The target is an EthD domain-containing protein from Pseudomonadota.

Target sequence: MRKKTMKDSVRGMLLVASDIAPEDQHDFNKWYDQEHVEERVRMPGVISAARYIAVAGAPQYLALYWAESLEVFSGPAYTQAFIHQTPWSLQTLPKMRSPLRRIGTVHAHAGMGSGGWVGTLPLAEGVDIESLAARCTALAEQLADDISFVQSYVIQPVDALSKPLPLEDLAARKMQPLLIIESRTHESNQSAMERAAQWLEVDISRSARYQLAWKLSAAELR

Starting minibinder sequence: MELSEDEELERELRELAEELKEAIEELLEENPDASYEEIAEELVERFPDEELLQAVWFAAEQFLDPDDVEEYRVMRALLEALRRRADRRSRR

Folding the sequences together gives this model.
């Protein structure tokens, strides 16, 4: 973990999640893995992306894109994505059910590497992010005693960049920070998520757990 | 100063998204009893499908007020109508 005192940019993250009808799942995954993720990872400033499939909770599919900074997602390359949608993307995007997109800053990043099992836990709205990050950092220190702990981080959505998608459920929409915990095993991830919810006094029933399906880094495309 | 091709395409797409938003507002005002599906069917007659899909995603990113629930519901109906049209074409 690099020290925060070196004036590094706060990293940005794009989070996209959705369900998809069973009959559309094959093409949806093919589109994501063969075209769409690569298009986004090729954008200047995107570091990597990973796709996940739910083993507990919802939505069924989660994609996380790491960026050098939040400004990647307000820059010209990101705007180009909306100008130059491919024919495949135009056919696929409307098939997302209850989609959710959040763009935000990354906080309380602890650990390193990529876990095969990932949990997401919504956190309380309206809490000072520095205070929340301090609590999540302390939690990560506790979780790191388990050798199955890989990393954790919090995405804090930015309203101006996280406008609702047309098919999003507006009545259920909340702009909550999200704690993400990555683990080496399914069982350790479940345990870590339960410990996190207890420690932070948040509702575990709002959590979801995922298996890593696929990952691409920008370095692989150079 | 001359716009690049990408800047010109962005301007054109922004103009289309604004036109779509205005058309939605007008149709909602003129047809208070129409379903969102009926309004969406009118919109697919006014705009080419590909431009409409791009405009909806661009509008959601740039212009859409999350508190305008009717506009979101029209855009939902529009996306579903466009999906059905694409499905019919692929069955040929």
């Amino acid at each position: 973990m690099r020290k925060k005192t070196m004036k590094d940019s706060v990293r940005g993250m794009l989070l996209v999640a959705s369900d998809i009808a069973p009959e559309d799942q094959h093409d949806f995954n093919k589109w994501y893995d063969q075209e769409h993720v690569e298009e986004r990872v090729r954008m200047p400033g995107v570091i990597s992306a990973a796709r996940y499939i739910a083993v507990a909770g919802a939505p069924q599919y989660l994609a996380l894109y790491w960026a050098e900074s939040l400004e990647v997602f307000s820059g010209p390359a990101y705007t180009q994505a909306f100008i130059h949608q491919t024919p495949w993307s135009l056919q696929t995007l409307p098939k997302m059910r209850s989609p959710l997109r959040r763009i935000g800053t990354v906080h309380a990043h602890a650990g390193m590497g990529s876990g095969g099992w990932v949990g997401t836990l919504p956190l309380a709205e309206g809490v000072d992010i520095e205070s929340l990050a301090a609590r999540c950092t302390a939690l990560a220190e506790q979780l790191a005693d388990d050798i199955s702990f890989v990393q954790s981080y919090v995405i804090q959505p930015v309203d101006a960049l996280s406008k609702p998608l047309p098919l999003e459920d507006l009545a259920a929409r909340k702009m909550q920070p999200l704690l993400i915990i990555e683990s080496r095993t399914h069982e350790s991830n479940q345990s870590a998520m339960e410990r996190a919810a207890q420690w932070l006094e948040v509702d575990i029933s709002r959590s979801a757990r995922y298996q890593l399906a696929w990952k691409l880094s920008a370095a692989e495309l150079r | 100063m001359e716009l690049s091709e990408d800047e010109e395409l962005e301007r054109e797409l922004r103009e289309l998204a604004e036109e779509l938003k205005e058309a939605i507002e007008e149709l909602l005002e003129e047809n208070p009893d129409a379903s969102y599906e009926e309004i969406a069917e009118e919109l697919v007659e006014r705009f080419p499908d590909e431009e409409l899909l791009q405009a909806v995603w661009f509008a959601a990113e740039q212009f859409l007020d999350p508190d305008d629930v009717e506009e979101y519901r029209v855009m939902r109906a529009l996306l579903e109508a466009l999906r059905r049209r694409a499905d019919r074409r692929s069955r040929r």

All structures and effects described here come from computation, not from experiment.

What happens when the starting binder takes E50->F + Y72->S?

Result: The pair is predicted to be strongly deleterious. Originally, binder E50 touches target L90, while binder Y72 lies against target P164, L165, P166 and L170 and hydrogen-bonds to the P164 backbone. The candidate has no reliable modelled placement. Losing the tyrosine ring is a plausible cause, but the two changes cannot be separated.

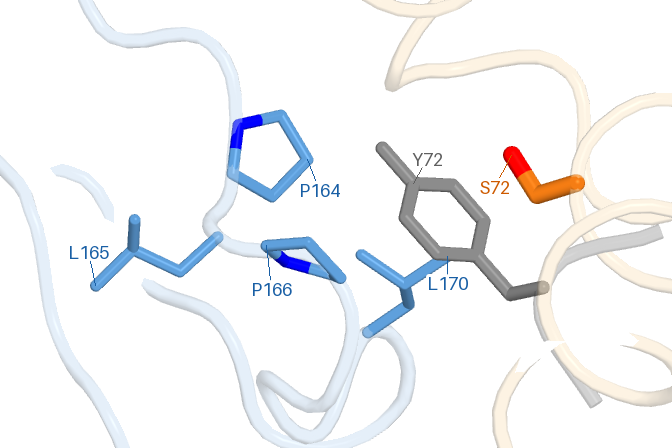
Y72->S near target P164, L165, P166 and L170, with the old side chain gray, the new one orange and target residues blue. Only one of the repeated predictions is pictured each time, with dashes for its possible hydrogen bonds; the description keeps to bonds found in a majority of the models.

How does reversing a binder charge with E61->R fare?

Result: Predicted binding is weaker. Binder E61 rests against target F82 and forms a salt bridge with target R101. An arginine might repel R101, although this candidate's placement is too uncertain to show it.

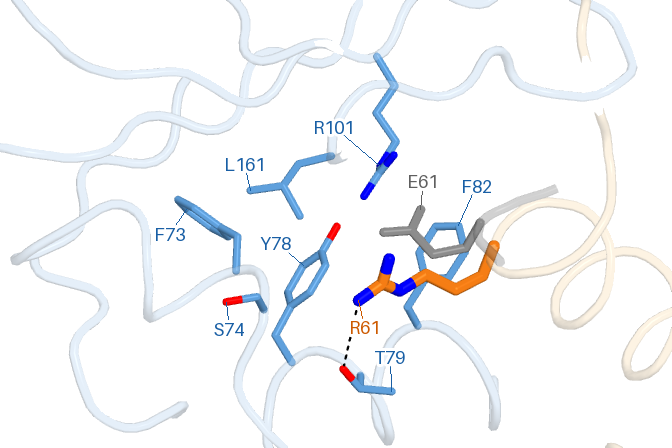
E61->R with target residues including T79, F82 and R101.

What does Q62->F do in the binder's third helix?

Result: It is predicted to be beneficial, and this candidate becomes the baseline for further changes. The glutamine only grazes target K163, whereas the phenylalanine meets T79 and F82 on a target helix. Burying the ring probably outweighs the contacts lost between binder E50 and target L90, and between binder Y72 and target L165.

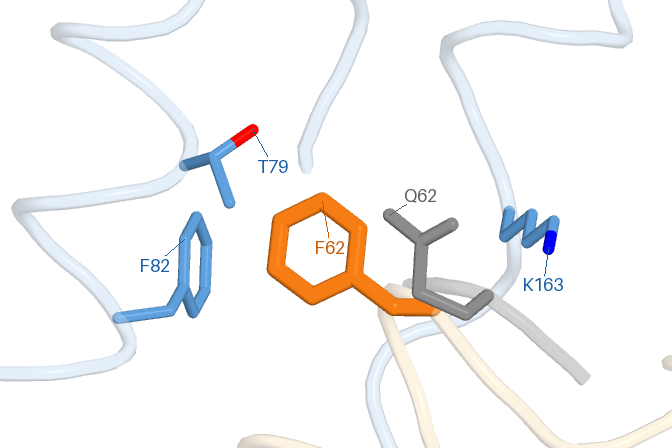
Q62->F with target T79, F82 and K163.

Does R76->K, which keeps the positive charge, matter in the binder's fourth helix?

Result: Predicted binding is much stronger, and K76 joins F62 in the baseline. The lysine keeps the arginine's contact with target L167 but gives up its hydrogen bonds to the backbone of target L167 and E168. Elsewhere, binder L64 gains a backbone hydrogen bond to target K163, and binder L53 leaves target L90. The smaller side chain may let the target loop settle better, though the contacts do not fully explain so large a gain.

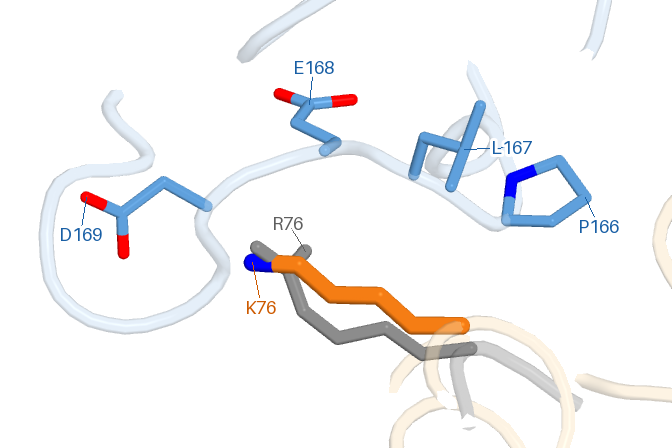
R76->K beside target P166, L167, E168 and D169.

What follows from W57->F + F62->N?

Result: The candidate ranks far worse. In the baseline, binder W57 spans target L93, P94 and P166, and the smaller phenylalanine misses P94. Asparagine at binder position 62 gives up target T79 and F82 and merely brushes K163. Binder L64 also loses its hydrogen bond. Both changes shed nonpolar surface, so either could be responsible.

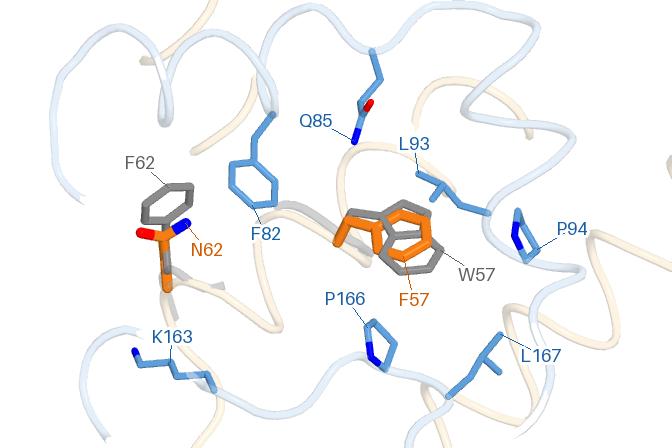
W57->F + F62->N amid target F82, L93, P94, K163 and P166.

How does the third helix respond to V56->F?

Result: The change is predicted to be very damaging. Either side chain touches target P166, but with the phenylalanine, binder W57 loses target P94. The bulky ring may displace its neighbour, a cost apparently not repaid by binder L79 reaching target P94 and binder E80 reaching target L167.

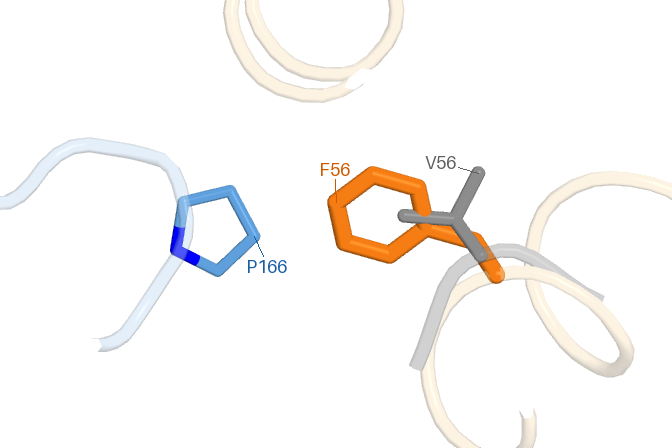
V56->F next to target P166.

What if E61->M puts an uncharged side chain in that helix?

Result: It is predicted to weaken binding greatly. Methionine lies against target F82 and R101, but the glutamate's salt bridge to R101 and backbone hydrogen bond to target K163 are gone. Nonpolar contact seems a poor substitute for them.

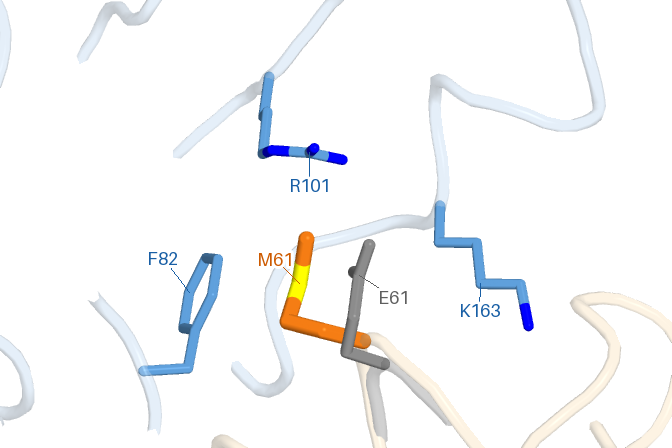
E61->M with target F82, R101 and K163.

What is the effect of Q54->M?

Result: It is predicted to be neutral, and the baseline keeps Q54. Both side chains touch target L90, suggesting that their similar length matters more here than the polarity of the tip.

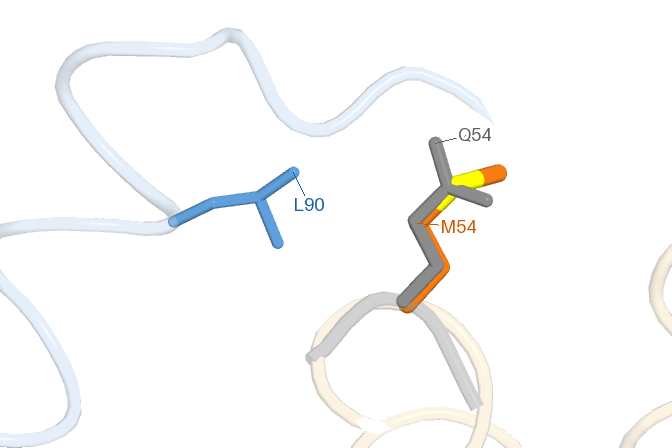
Q54->M beside target L90.

How does an aromatic ring, introduced by E61->F, compare with the baseline?

Result: Predicted binding is far weaker. The ring contacts target F82 and R101, and the backbone hydrogen bond to target K163 survives, which points to the missing salt bridge as a cost shared with methionine. Binder W57 also loses target P94, and binder F62 loses target F82.

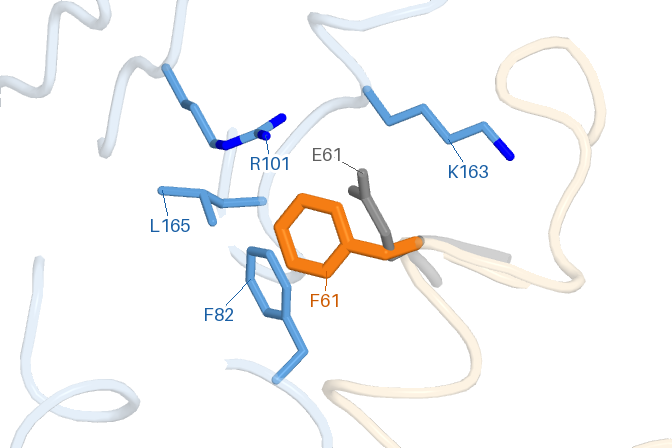
E61->F among target F82, R101, K163 and L165.

What does E61->R do now that the binder carries F62 and K76?

Result: It is predicted to be highly deleterious. The arginine hydrogen-bonds to target T79 and touches target F82 and I83, but the links to target R101 and K163 disappear. Every replacement tried here removes the negative charge, so pairing with R101 is probably what sets glutamate apart.

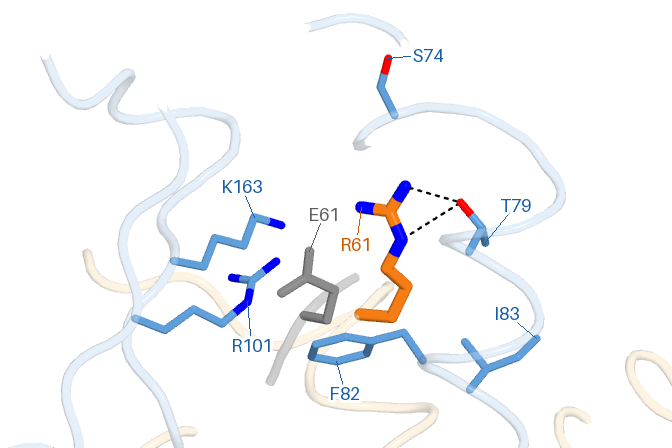
E61->R with target T79, F82, I83, R101 and K163.

What comes of combining E10->M + F58->W?

Result: The combination ranks much worse. Binder position 10 stays against target I83. Binder F58 touches both target F82 and I83, whereas the larger tryptophan keeps only I83, and the hydrogen bond from binder L64 is lost. The new ring may fit poorly, but neither change is tested alone.

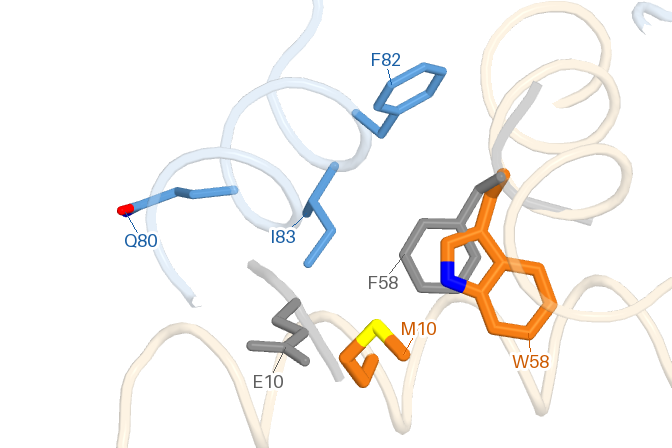
E10->M + F58->W near target Q80, F82 and I83.

How does the binder fare with W57->I + Y72->F?

Result: The pair is predicted to weaken binding sharply. Isoleucine touches target Q85 in place of the L93, P94 and P166 surface covered by tryptophan. Binder F72 adds target L165 and P166 to the tyrosine's P164 and L170, yet binder E61 and L64 lose their backbone hydrogen bonds to target K163. Removing the broad tryptophan ring is a likely cost, though its share is unknown.

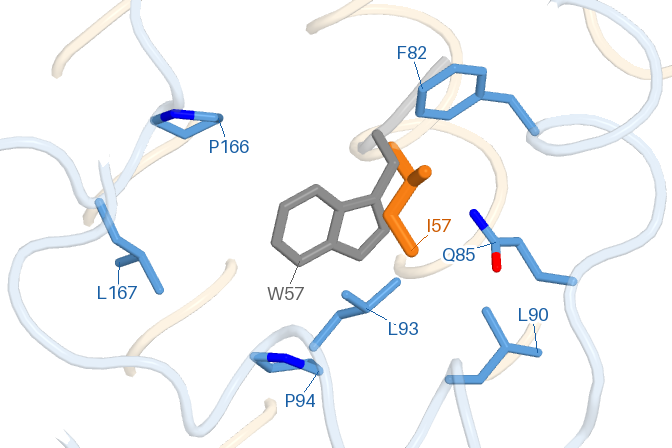
W57->I with target Q85, L93, P94 and P166.

And what of Y72->W by itself?

Result: It is predicted to be severely damaging. The tryptophan keeps target P164 and L170 and adds L165 and P166, but binder V56 loses target P166 and binder L64 loses its bond to target K163. Extra contact at one position may come at the expense of the fit along this loop.

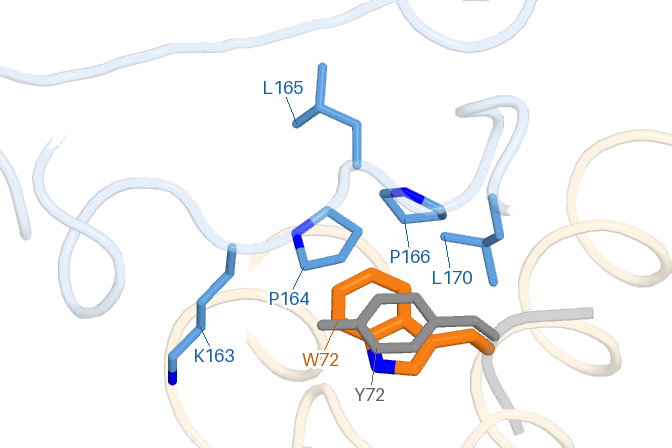
Y72->W along target K163, P164, L165, P166 and L170.

What does E10->H do in the binder's first helix?

Result: The candidate ranks far below the baseline. Histidine touches target I83 just as glutamate does, while binder W57 slips off target P94. These contacts do not explain the size of the drop.

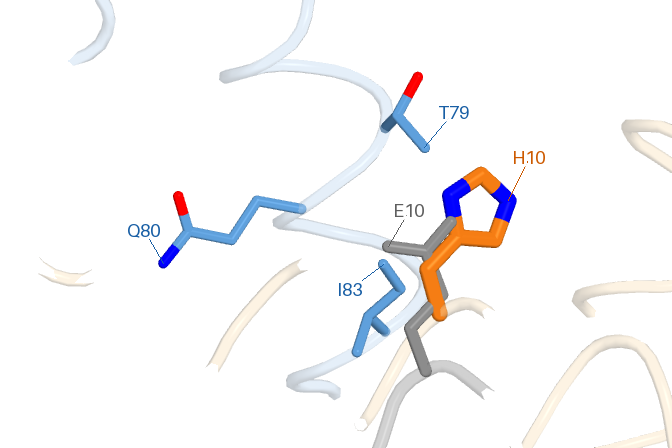
E10->H near target T79, Q80 and I83.

Does the more polar side chain of M75->Q make a difference?

Result: Predicted binding is much weaker. Both residues only skim target P166, but binder W57 loses target P94 and binder L64 loses its bond to target K163. The methionine may support the interface indirectly, by holding its neighbours in place.

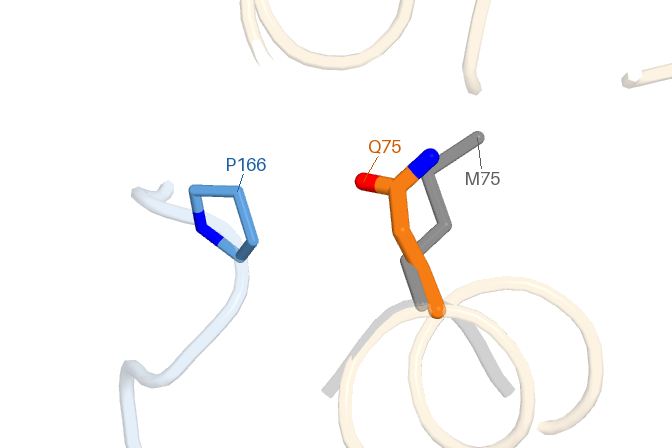
M75->Q close to target P166.

What happens when V56->L adds a single carbon?

Result: The change is predicted to be strongly deleterious. Leucine fails to keep the valine's steady contact with target P166, although binder M75 now reaches that proline. Together with the phenylalanine candidate, this suggests that binder position 56 has room only for a compact side chain.

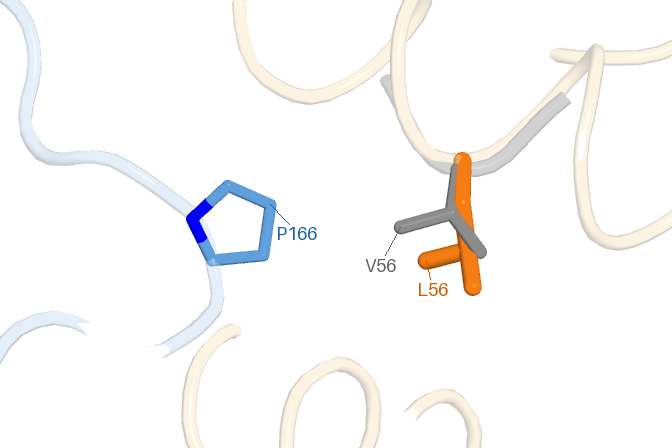
V56->L beside target P166.

How do R83->V + D87->R act on the binder's fourth helix?

Result: The pair is predicted to be advantageous and is carried forward. Binder R83 hydrogen-bonds to the backbone of target P94 and touches target K95 and R97, placing like charges together at R97. Valine instead makes nonpolar contact with P94 and K95. Binder D87 has no steady partner, whereas R87 forms a salt bridge with target D24, albeit near the positive target K95. Binder L79 also gains target P94. Relieved repulsion and the new charge pair may both help, but neither is isolated.

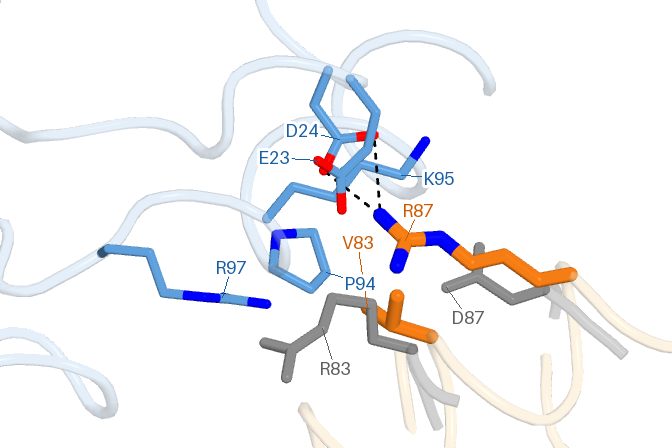
R83->V + D87->R with target D24, P94, K95 and R97.

The best design overall carries Q62->F + R76->K + R83->V + D87->R. It ranks far better than the start, and its interface is predicted with confidence.

Final sequence: MELSEDEELERELRELAEELKEAIEELLEENPDASYEEIAEELVERFPDEELLQAVWFAAEFFLDPDDVEEYRVMKALLEALVRRARRRSRR

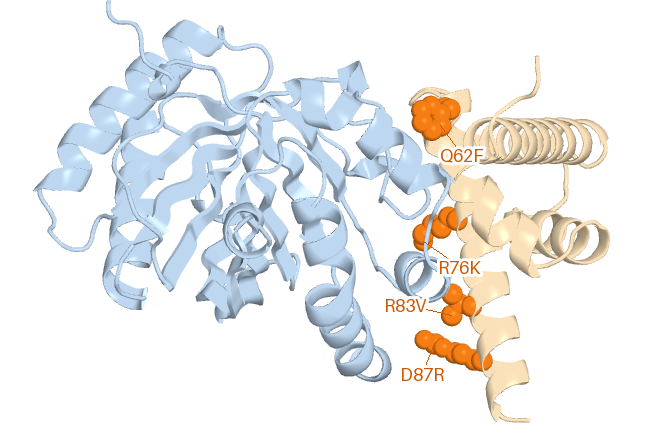
The whole final complex, with the target pale blue, the binder pale orange and side chains that differ from the start as orange spheres.

The predictions favor a binder that covers the target's helical surfaces at T79, F82, I83 and L90 to P94 while fitting closely against the loop from K163 to L167. In the binder's third helix, that means compact V56 on target P166, broad W57 across target L93, P94 and P166, negative E61 opposite target R101, and aromatic F62 on target T79 and F82. Binder position 54 accepts glutamine or methionine, while E10 and F58 are best retained beside target I83.

In the binder's fourth helix, the predictions prefer Y72, M75 and K76 along the target loop, plus the combination of nonpolar V83 near target P94 and positive R87 near target D24. They disfavor removing the charge at binder position 61, enlarging 56 or 72, and the paired changes that shrink W57. New contacts alone are a poor guide, since many candidates that gain them rank worse while losing the contact of binder W57 with target P94 or the hydrogen bond of binder L64 with target K163.